# Substitutions in a minibinder against a bacterial antibiotic biosynthesis monooxygenase

The binder covers a surface of the monooxygenase where helices and strands form a largely hydrophobic patch, bordered by acidic side chains and an exposed stretch of loop backbone. It is a helical minibinder of 90 residues.

Target sequence: MRHDAPLTEREDTARPAPGGPHAFTVEFRLKPGCAEAFMDLLTPVLDAMRHEPTFINAVLHRDPEDANRFMLYETWADLQDVIEVQIGRPYRQAFWDRLPDLLAEPRRIGTWQPMRSDFAFFSAW

Starting binder: HRYTEEEVDEIASKVYTANELARKLSPIMRSVVSLLKAGRSEHGWRIYKRVMKIVRRYGRALSYADPEHRRELMRLIKRAQRLLLEKYVI

Predicted starting complex, target first:
């Protein structure tokens, strides 16, 4: 039996577990004329998922140079929860059923572990 | 081989050494990857979740498996995770 050094007290409780916080960047490139349908399908998903216990934040972006290109940045507290619970939520289903018809190409997805998070309220806006 | 949820549960009900467990789980996770690539995503997802319950329950035991077996299992888990995220993360 192999043993690592004994763990008599957890000093690194802030260290992410294997299912710890993860961020995703999702790029959508739509067919011409599909942005309204895309937003109609995406908005209810975003409205629902913001209430999930493991939800941290989301920022939806539009490409200022391309009205058919969007990027969603989203952060979740637990990768395991995303994979085992969130992706199966019924409120995502209509989006999944219709999205392939709206896309000009497959989504591009990045997966990241947050190392530092600096959010400020820009009260000057 | 395409594993059913019942076959995975039966595997989980047995007593294994660390190496035996890692070697039993790798083919199941390989099947998950194949299901996901073939578009059988709901089935692959259900099997993925059952394997991960075993991994969480026996994580300490699995940490004692030979590195070759641990690395192969982890490689397959990571691949399944990427395929699930690519298909289903918003």
């Amino acid at each position: 039996m192999r043993h690592d050094a004994p763990l008599t007290e957890r000093e690194d409780t802030a260290r992410p577990a294997p299912g710890g916080p993860h961020a995703f960047t999702v790029e959508f490139r739509l067919k011409p004329g599909c942005a309204e349908a895309f937003m109609d399908l995406l908005t209810p998903v975003l409205d629902a998922m913001r209430h999930e216990p493991t939800f941290i934040n989301a920022v939806l972006h539009r490409d200022p140079e391309d009205a058919n290109r969007f990027m969603l940045y989203e952060t979740w507290a637990d990768l395991q929860d995303v994979i085992e619970v969130q992706i199966g939520r019924p409120y995502r289903q209509a989006f999944w059923d219709r999205l392939p018809d709206l896309l000009a190409e497959p989504r591009r997805i990045g997966t990241w572990q947050p190392m530092r998070s600096d959010f400020a309220f820009f009260s000057a806006w | 081989h395409r594993y059913t949820e019942e076959e995975v549960d039966e595997i989980a009900s047995k007593v294994y050494t660390a190496n035996e467990l890692a070697r039993k789980l790798s083919p199941i996770m390989r099947s998950v990857v194949s299901l996901l690539k073939a578009g059988r995503s709901e089935h692959g997802w259900r099997i993925y979740k059952r394997v991960m319950k075993i991994v969480r329950r026996y994580g300490r035991a699995l940490s004692y498996a030979d590195p070759e077996h641990r690395r192969e299992l982890m490689r397959l888990i990571k691949r399944a995770q990427r395929l699930l995220l690519e298909k289903y993360v918003i």

All structures and binding effects here are computed estimates, not measurements.

At the start, W45, Y48, K49 and R56 of binder helix 3 gather around target I83 and E84. Helix 4 also covers I83, and the tail that follows reaches target F24 and W96 and hydrogen-bonds to R107. Each variant is made from, and compared with, the best design so far, called the template.

1. Bearing Q81->W, the binder is predicted to bind less strongly. In the template, Q81 of helix 4 rests against target I83. A bulky indole may fit poorly there, but the variant has no reliably modelled pose to confirm this.

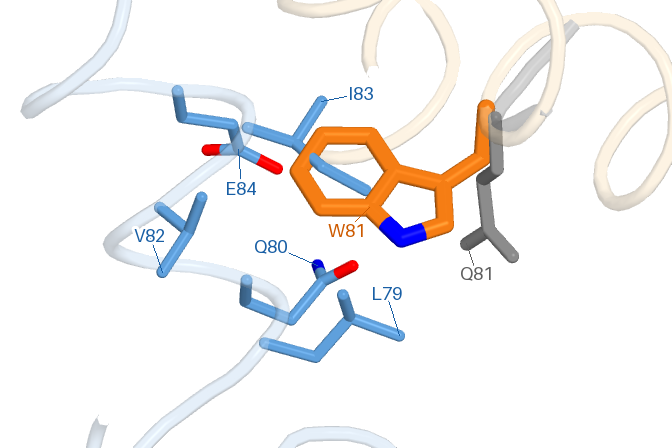
Q81->W overlaid on the template pose near target Q80, I83 and E84, with the old side chain gray, the new one orange and target residues blue. Only one of the repeated predictions is pictured each time, with dashes for its possible hydrogen bonds; the discussion ignores those that don't recur across predictions.

2. The prediction for K49->Y, Y64->G and I90->F together is impaired binding. Originally, binder K49 lies against target E84, Y64 grazes target R2 and H3, and I90 nestles among target V45, L72, R92, F95 and W96. The variant cannot be placed with confidence, so its contacts cannot assign blame.

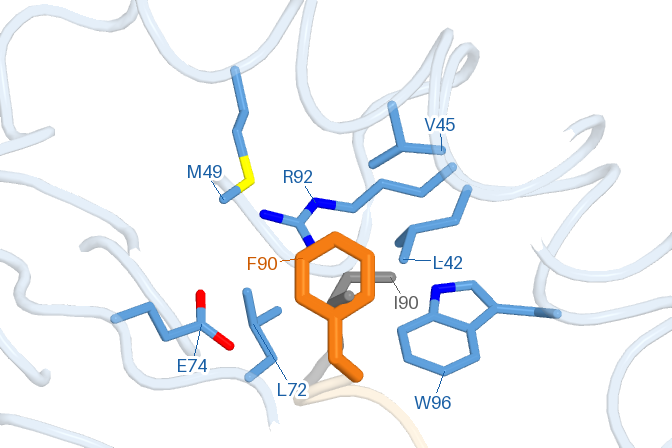
I90->F among target V45, L72, R92 and W96.

3. With L85->Y, the binder is expected to bind about as strongly as the template, which is kept. This helix 4 position retains target F24 but exchanges L79 and I83 for T111, apparently an even trade.

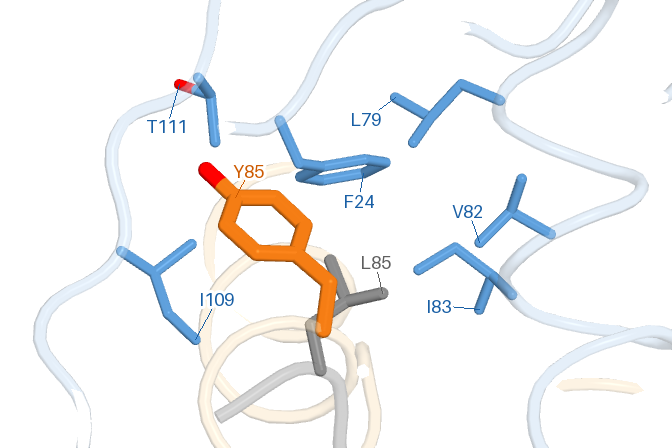
L85->Y with target F24, L79, I83 and T111.

4. Carrying Y48->M, R56->Y and Y88->E, the binder is predicted to bind far less strongly. In the template, Y48 covers target I83, R56 forms a salt bridge with target E84, and Y88 meets target I87 and W96. Removing a charge pair and bringing a carboxylate to a hydrophobic surface could both be costly, though the new pose is uncertain.

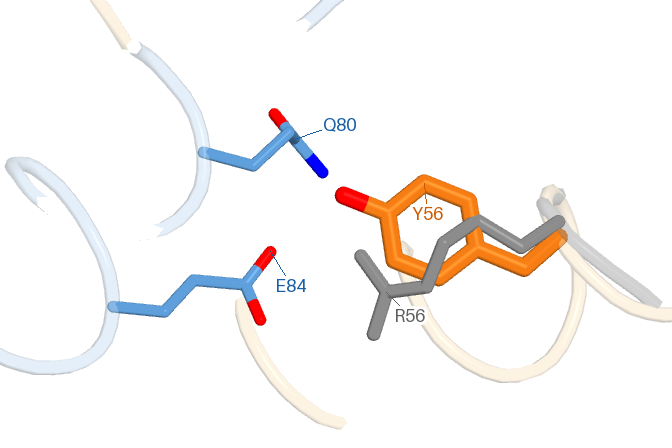
R56->Y overlaid on the template pose beside target Q80 and E84.

5. For M52->G, modelled binding is essentially unaltered. M52 of helix 3 only brushes target Q80 and E84, and glycine makes no lasting contact. Binder L21 and Y58 pick up target L7 and T8, respectively, without a net benefit, so methionine stays.

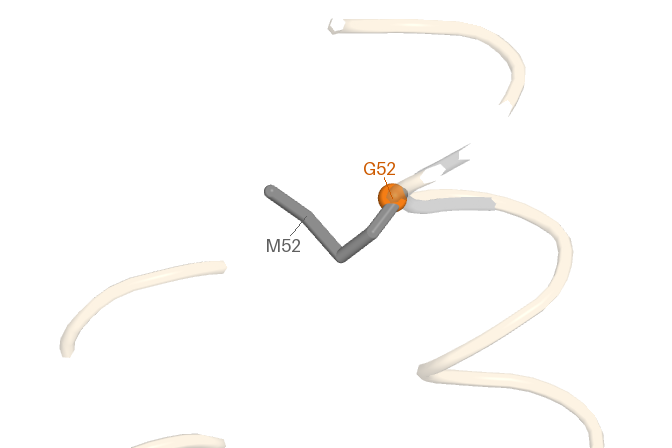
M52->G, with the old binder overlaid on the new pose.

6. With K49->Y alone, the binder is expected to bind more weakly than the template. This substitution could therefore account for the decline in variant 2, without clearing the other two. No dependable pose emerges, but a flexible, positive side chain plausibly suits target E84 better than an aromatic ring.

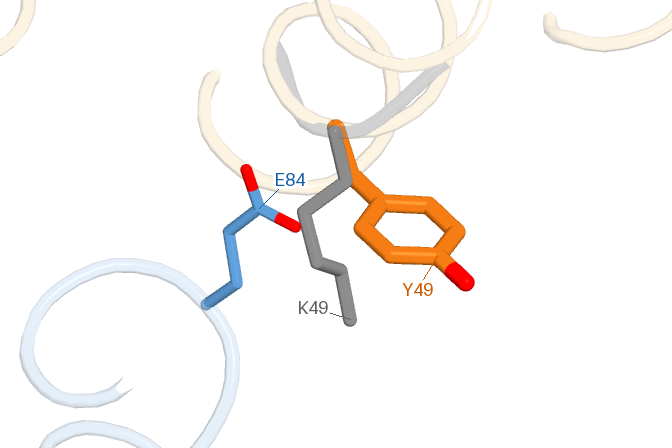
K49->Y overlaid on the template pose next to target E84.

7. Bearing Y64->R, R70->Y and V89->Y, the binder has roughly unchanged predicted strength. Neither R64 nor Y70 engages the target steadily. In the tail, V89 touches target F24 and I109 and bonds through its backbone to R107, whereas Y89 meets target V26 and hydrogen-bonds to E74. Binder R56 gains target P16, but L85, K87 and I90 lose their contacts with target L79, R107 and W96, respectively. Gains and losses may cancel, and the template stands.

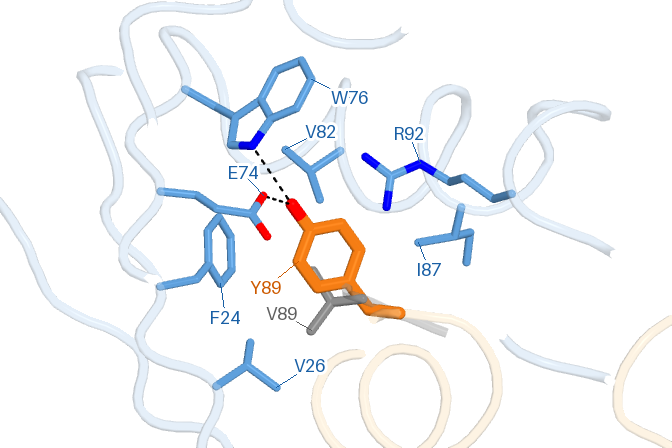
V89->Y with target F24, V26 and E74.

8. The prediction for V15->A is improved binding. Valine in this binder loop has no stable target contact, and alanine only skims target L7. Its neighbours, however, engage the target's N-terminal segment: binder T17 hydrogen-bonds to D4, A18 makes a backbone hydrogen bond with A5, and N19 rests on D4. The smaller side chain may let this stretch settle closer. A15 enters the template.

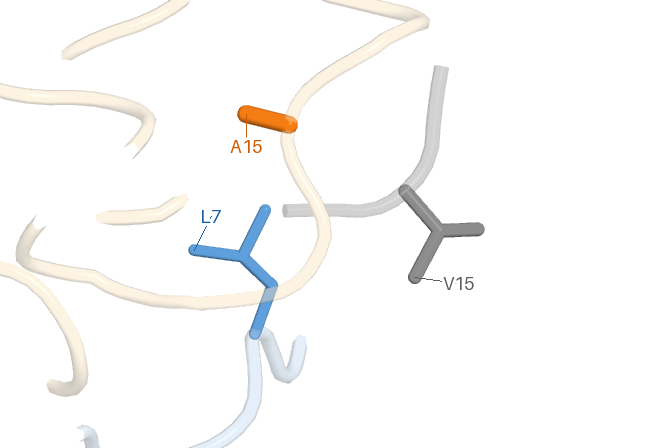
V15->A near target L7, with the old binder overlaid on the new pose.

9. With D66->S, the binder is computed to bind about as well as the template. This loop position gives up a salt bridge to target R2, while binder V89 picks up target I109. A charge pair near a chain end may be worth little, since such ends are often mobile. The substitution is not kept.

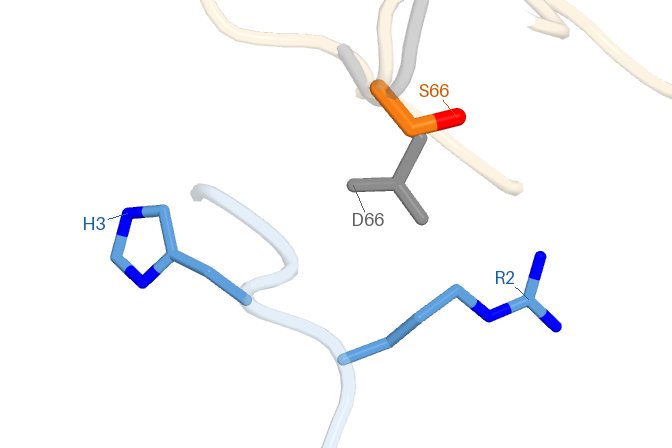
D66->S beside target R2 and H3.

10. Carrying K49->R, the binder is predicted to bind with similar strength. Arginine still lies against target E84 and adds a hydrogen bond to its backbone. Unlike tyrosine, it preserves a long, positive side chain, which may explain why it is tolerated. The template retains lysine.

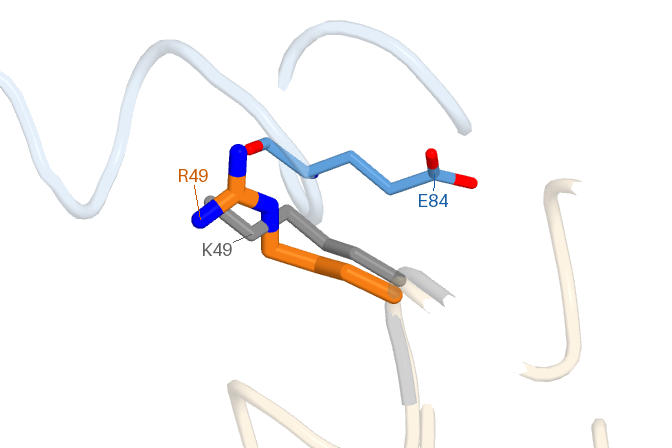
K49->R beside target E84.

11. For Q81->E, modelled binding improves. Glutamate rests on target I83 as glutamine does, while binder D66 loses its salt bridge to target R2 and binder L84 loses target I83. These contacts do not explain the gain, although glutamate, unlike tryptophan, keeps the original size. E81 is carried forward with A15.

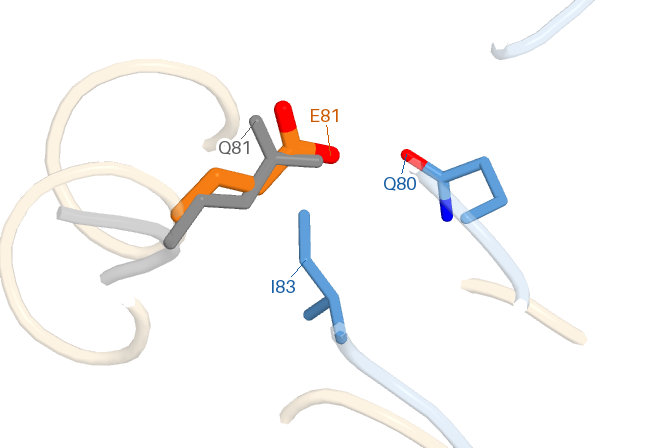
Q81->E with target Q80 and I83.

12. With N19->E, Y58->F and I90->E, the binder is expected to bind more weakly than the template. Position 19 loses its hydrogen bond to target D4, which may repel glutamate. F58 keeps target L7 and T8 but loses E9. Of the target pocket that held isoleucine, E90 retains only W96. New interactions, including a salt bridge from binder R57 to target E9, do not appear to compensate. Lost hydrophobic packing is a likely cause, but it is not isolated.

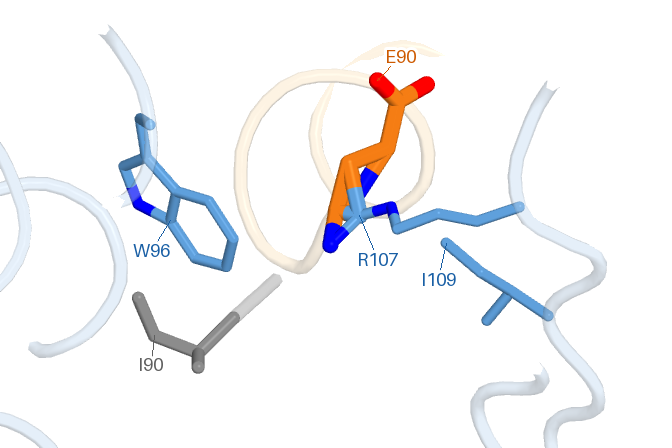
I90->E near target W96, R107 and I109, with the old binder overlaid on the new pose.

13. Bearing N19->R, the binder shows about the same predicted strength. This helix 2 position replaces its hydrogen bond and packing at target D4 with a salt bridge, and binder E81 gains a hydrogen bond to target Q80. Exchanging one polar interaction for another seems to bring little, and asparagine stays.

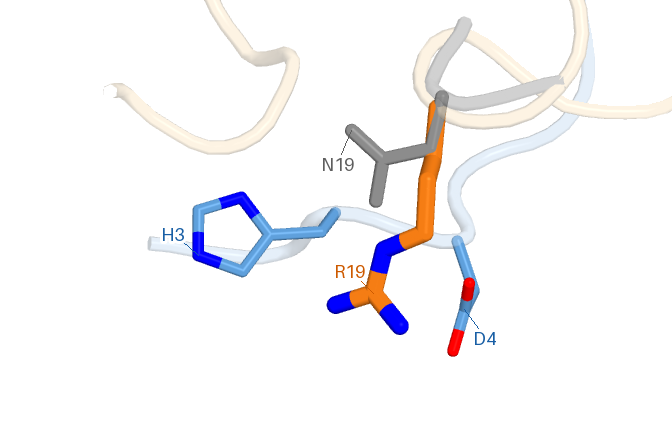
N19->R beside target H3 and D4.

14. The prediction for E20->L is impaired binding. E20 of helix 2 has only a glancing contact with target D4, and leucine has no persistent one. Yet the binder shifts on the target, and its Y58 loses target E9, so the effect may be indirect. The template is unchanged.

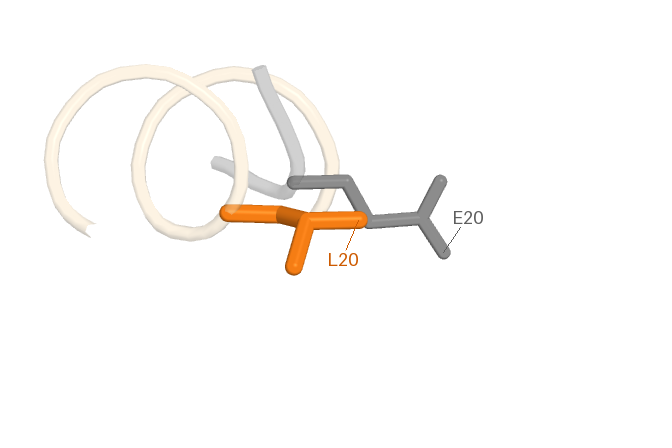
E20->L, with no target residue near enough to be drawn.

15. With E81->D, Y88->W and V89->L, the binder is predicted to bind more strongly than the template. D81 stays against target I83. Where Y88 touches only target I87, W88 also reaches W96 and bonds to it through the backbone. L89 keeps target F24 and the backbone bond to R107 while adding V26 and I109. Elsewhere, binder R57 pairs with target E9 and L84 regains target I83, though L85 loses target L79. Larger nonpolar side chains plausibly fill the patch better, but credit belongs to the set, and all three enter the template.

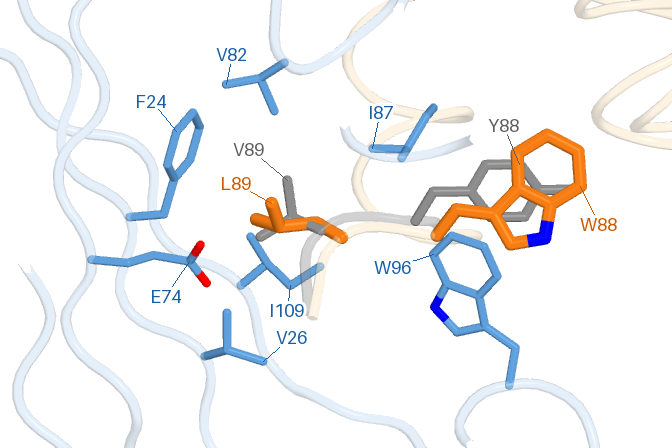
V89->L and Y88->W among target F24, V26, I87, W96 and I109.

16. Carrying S13->N, L84->F and K87->N, the binder is expected to bind less strongly. Position 13 in helix 1 has no regular target partner either way, and F84 meets target I83 and I87 as leucine does. N87 loses the backbone hydrogen bond to target R107, and binder R57 parts from target E9. Either loss, or the added bulk at 84, could contribute. None of the three is kept.

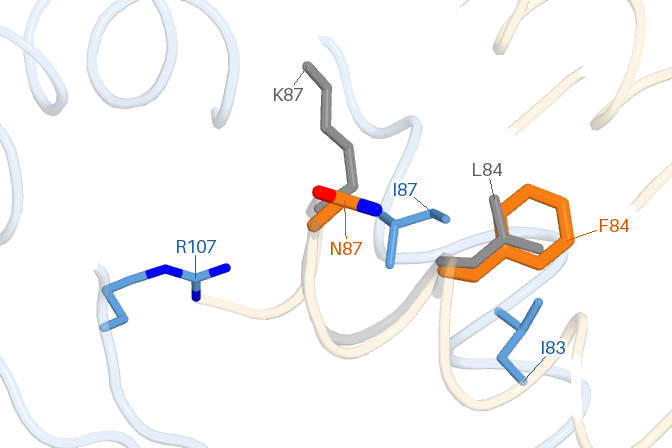
L84->F and K87->N with target I83, I87 and R107.

17. For K49->N, W88->M and I90->E, modelled binding is severely impaired. N49 trades packing against target E84 for a hydrogen bond to its backbone, and lacks the positive charge. M88 keeps the same partners as tryptophan with a smaller surface. E90 leaves target V45, R92, F95 and W96, making only a backbone bond to R107. As in variant 12, a charged residue seems ill suited to this pocket, although the other substitutions may share the cost. The template stands.

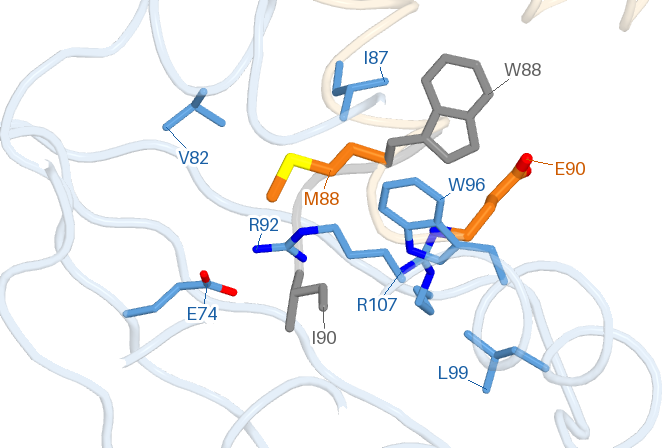
I90->E and W88->M near target I87, R92, W96 and R107, with the old binder overlaid on the new pose.

18. With L21->F, L84->E and E86->D, the binder is predicted to bind far more weakly than the template. F21 still touches target L7, and D86 preserves the backbone bond to target R107. E84 of the binder keeps target I87 but loses I83. Binder W45 now leans on target I83, losing its hydrogen bond to that residue's backbone and its contacts with I87 and G88. A carboxylate beside these isoleucines may disturb the whole cluster, though it is not tested alone.

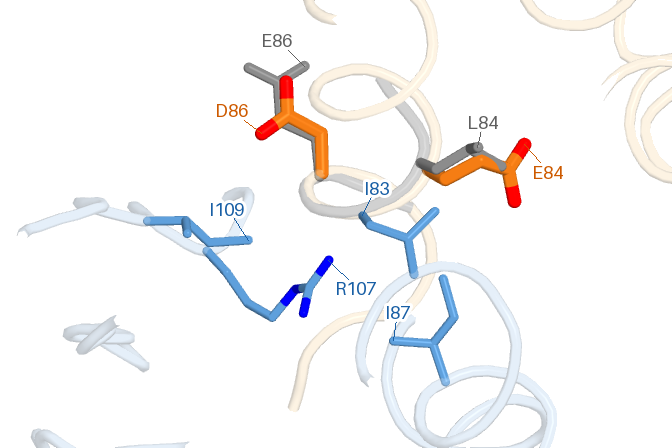
E86->D and L84->E with target I83, I87, R107 and I109.

The best design is variant 15, which differs from the start by V15->A, Q81->D, Y88->W and V89->L. Its predicted binding is far better than that of the start, and its interface is modelled with confidence.

Final binder: HRYTEEEVDEIASKAYTANELARKLSPIMRSVVSLLKAGRSEHGWRIYKRVMKIVRRYGRALSYADPEHRRELMRLIKRADRLLLEKWLI

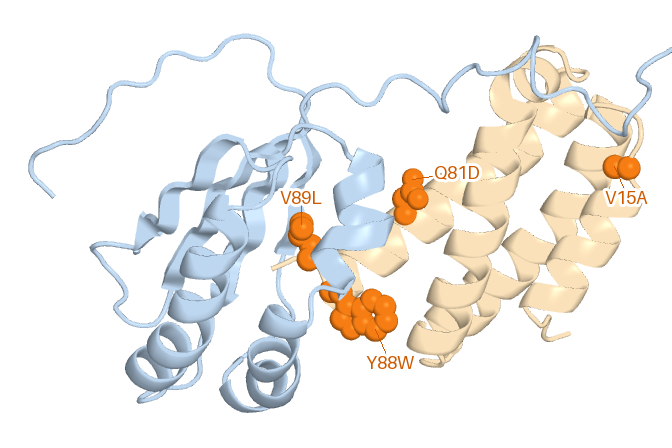
The whole final complex, with the target pale blue, the binder pale orange and side chains that differ from the start as orange spheres.

The predictions favor a binder that lays a hydrophobic C-terminal end across the target's nonpolar patch. Binder L84 covers target I83 and I87, W88 spans target I87 and W96, L89 meets target F24, V26 and I109, and I90 sits among target V45, R92, F95 and W96. Position 85 accepts leucine or tyrosine, and the backbone of binder residues 86, 87 and 89 holds target R107.

On helix 3, the favored design keeps aromatic W45 and Y48 around target I83 and E84, and offers positive side chains to the acidic border: K49 and R56 to target E84, R57 to target E9 and R60 to target D12. Small alanine is preferred at binder position 15, and a compact acidic residue at 81.

The predictions argue against tryptophan at 81, tyrosine at 49 and leucine at 20. Less directly, since the evidence comes from combined substitutions, they also argue against glutamate at 84, 88 or 90, where the target presents mainly hydrophobic surface.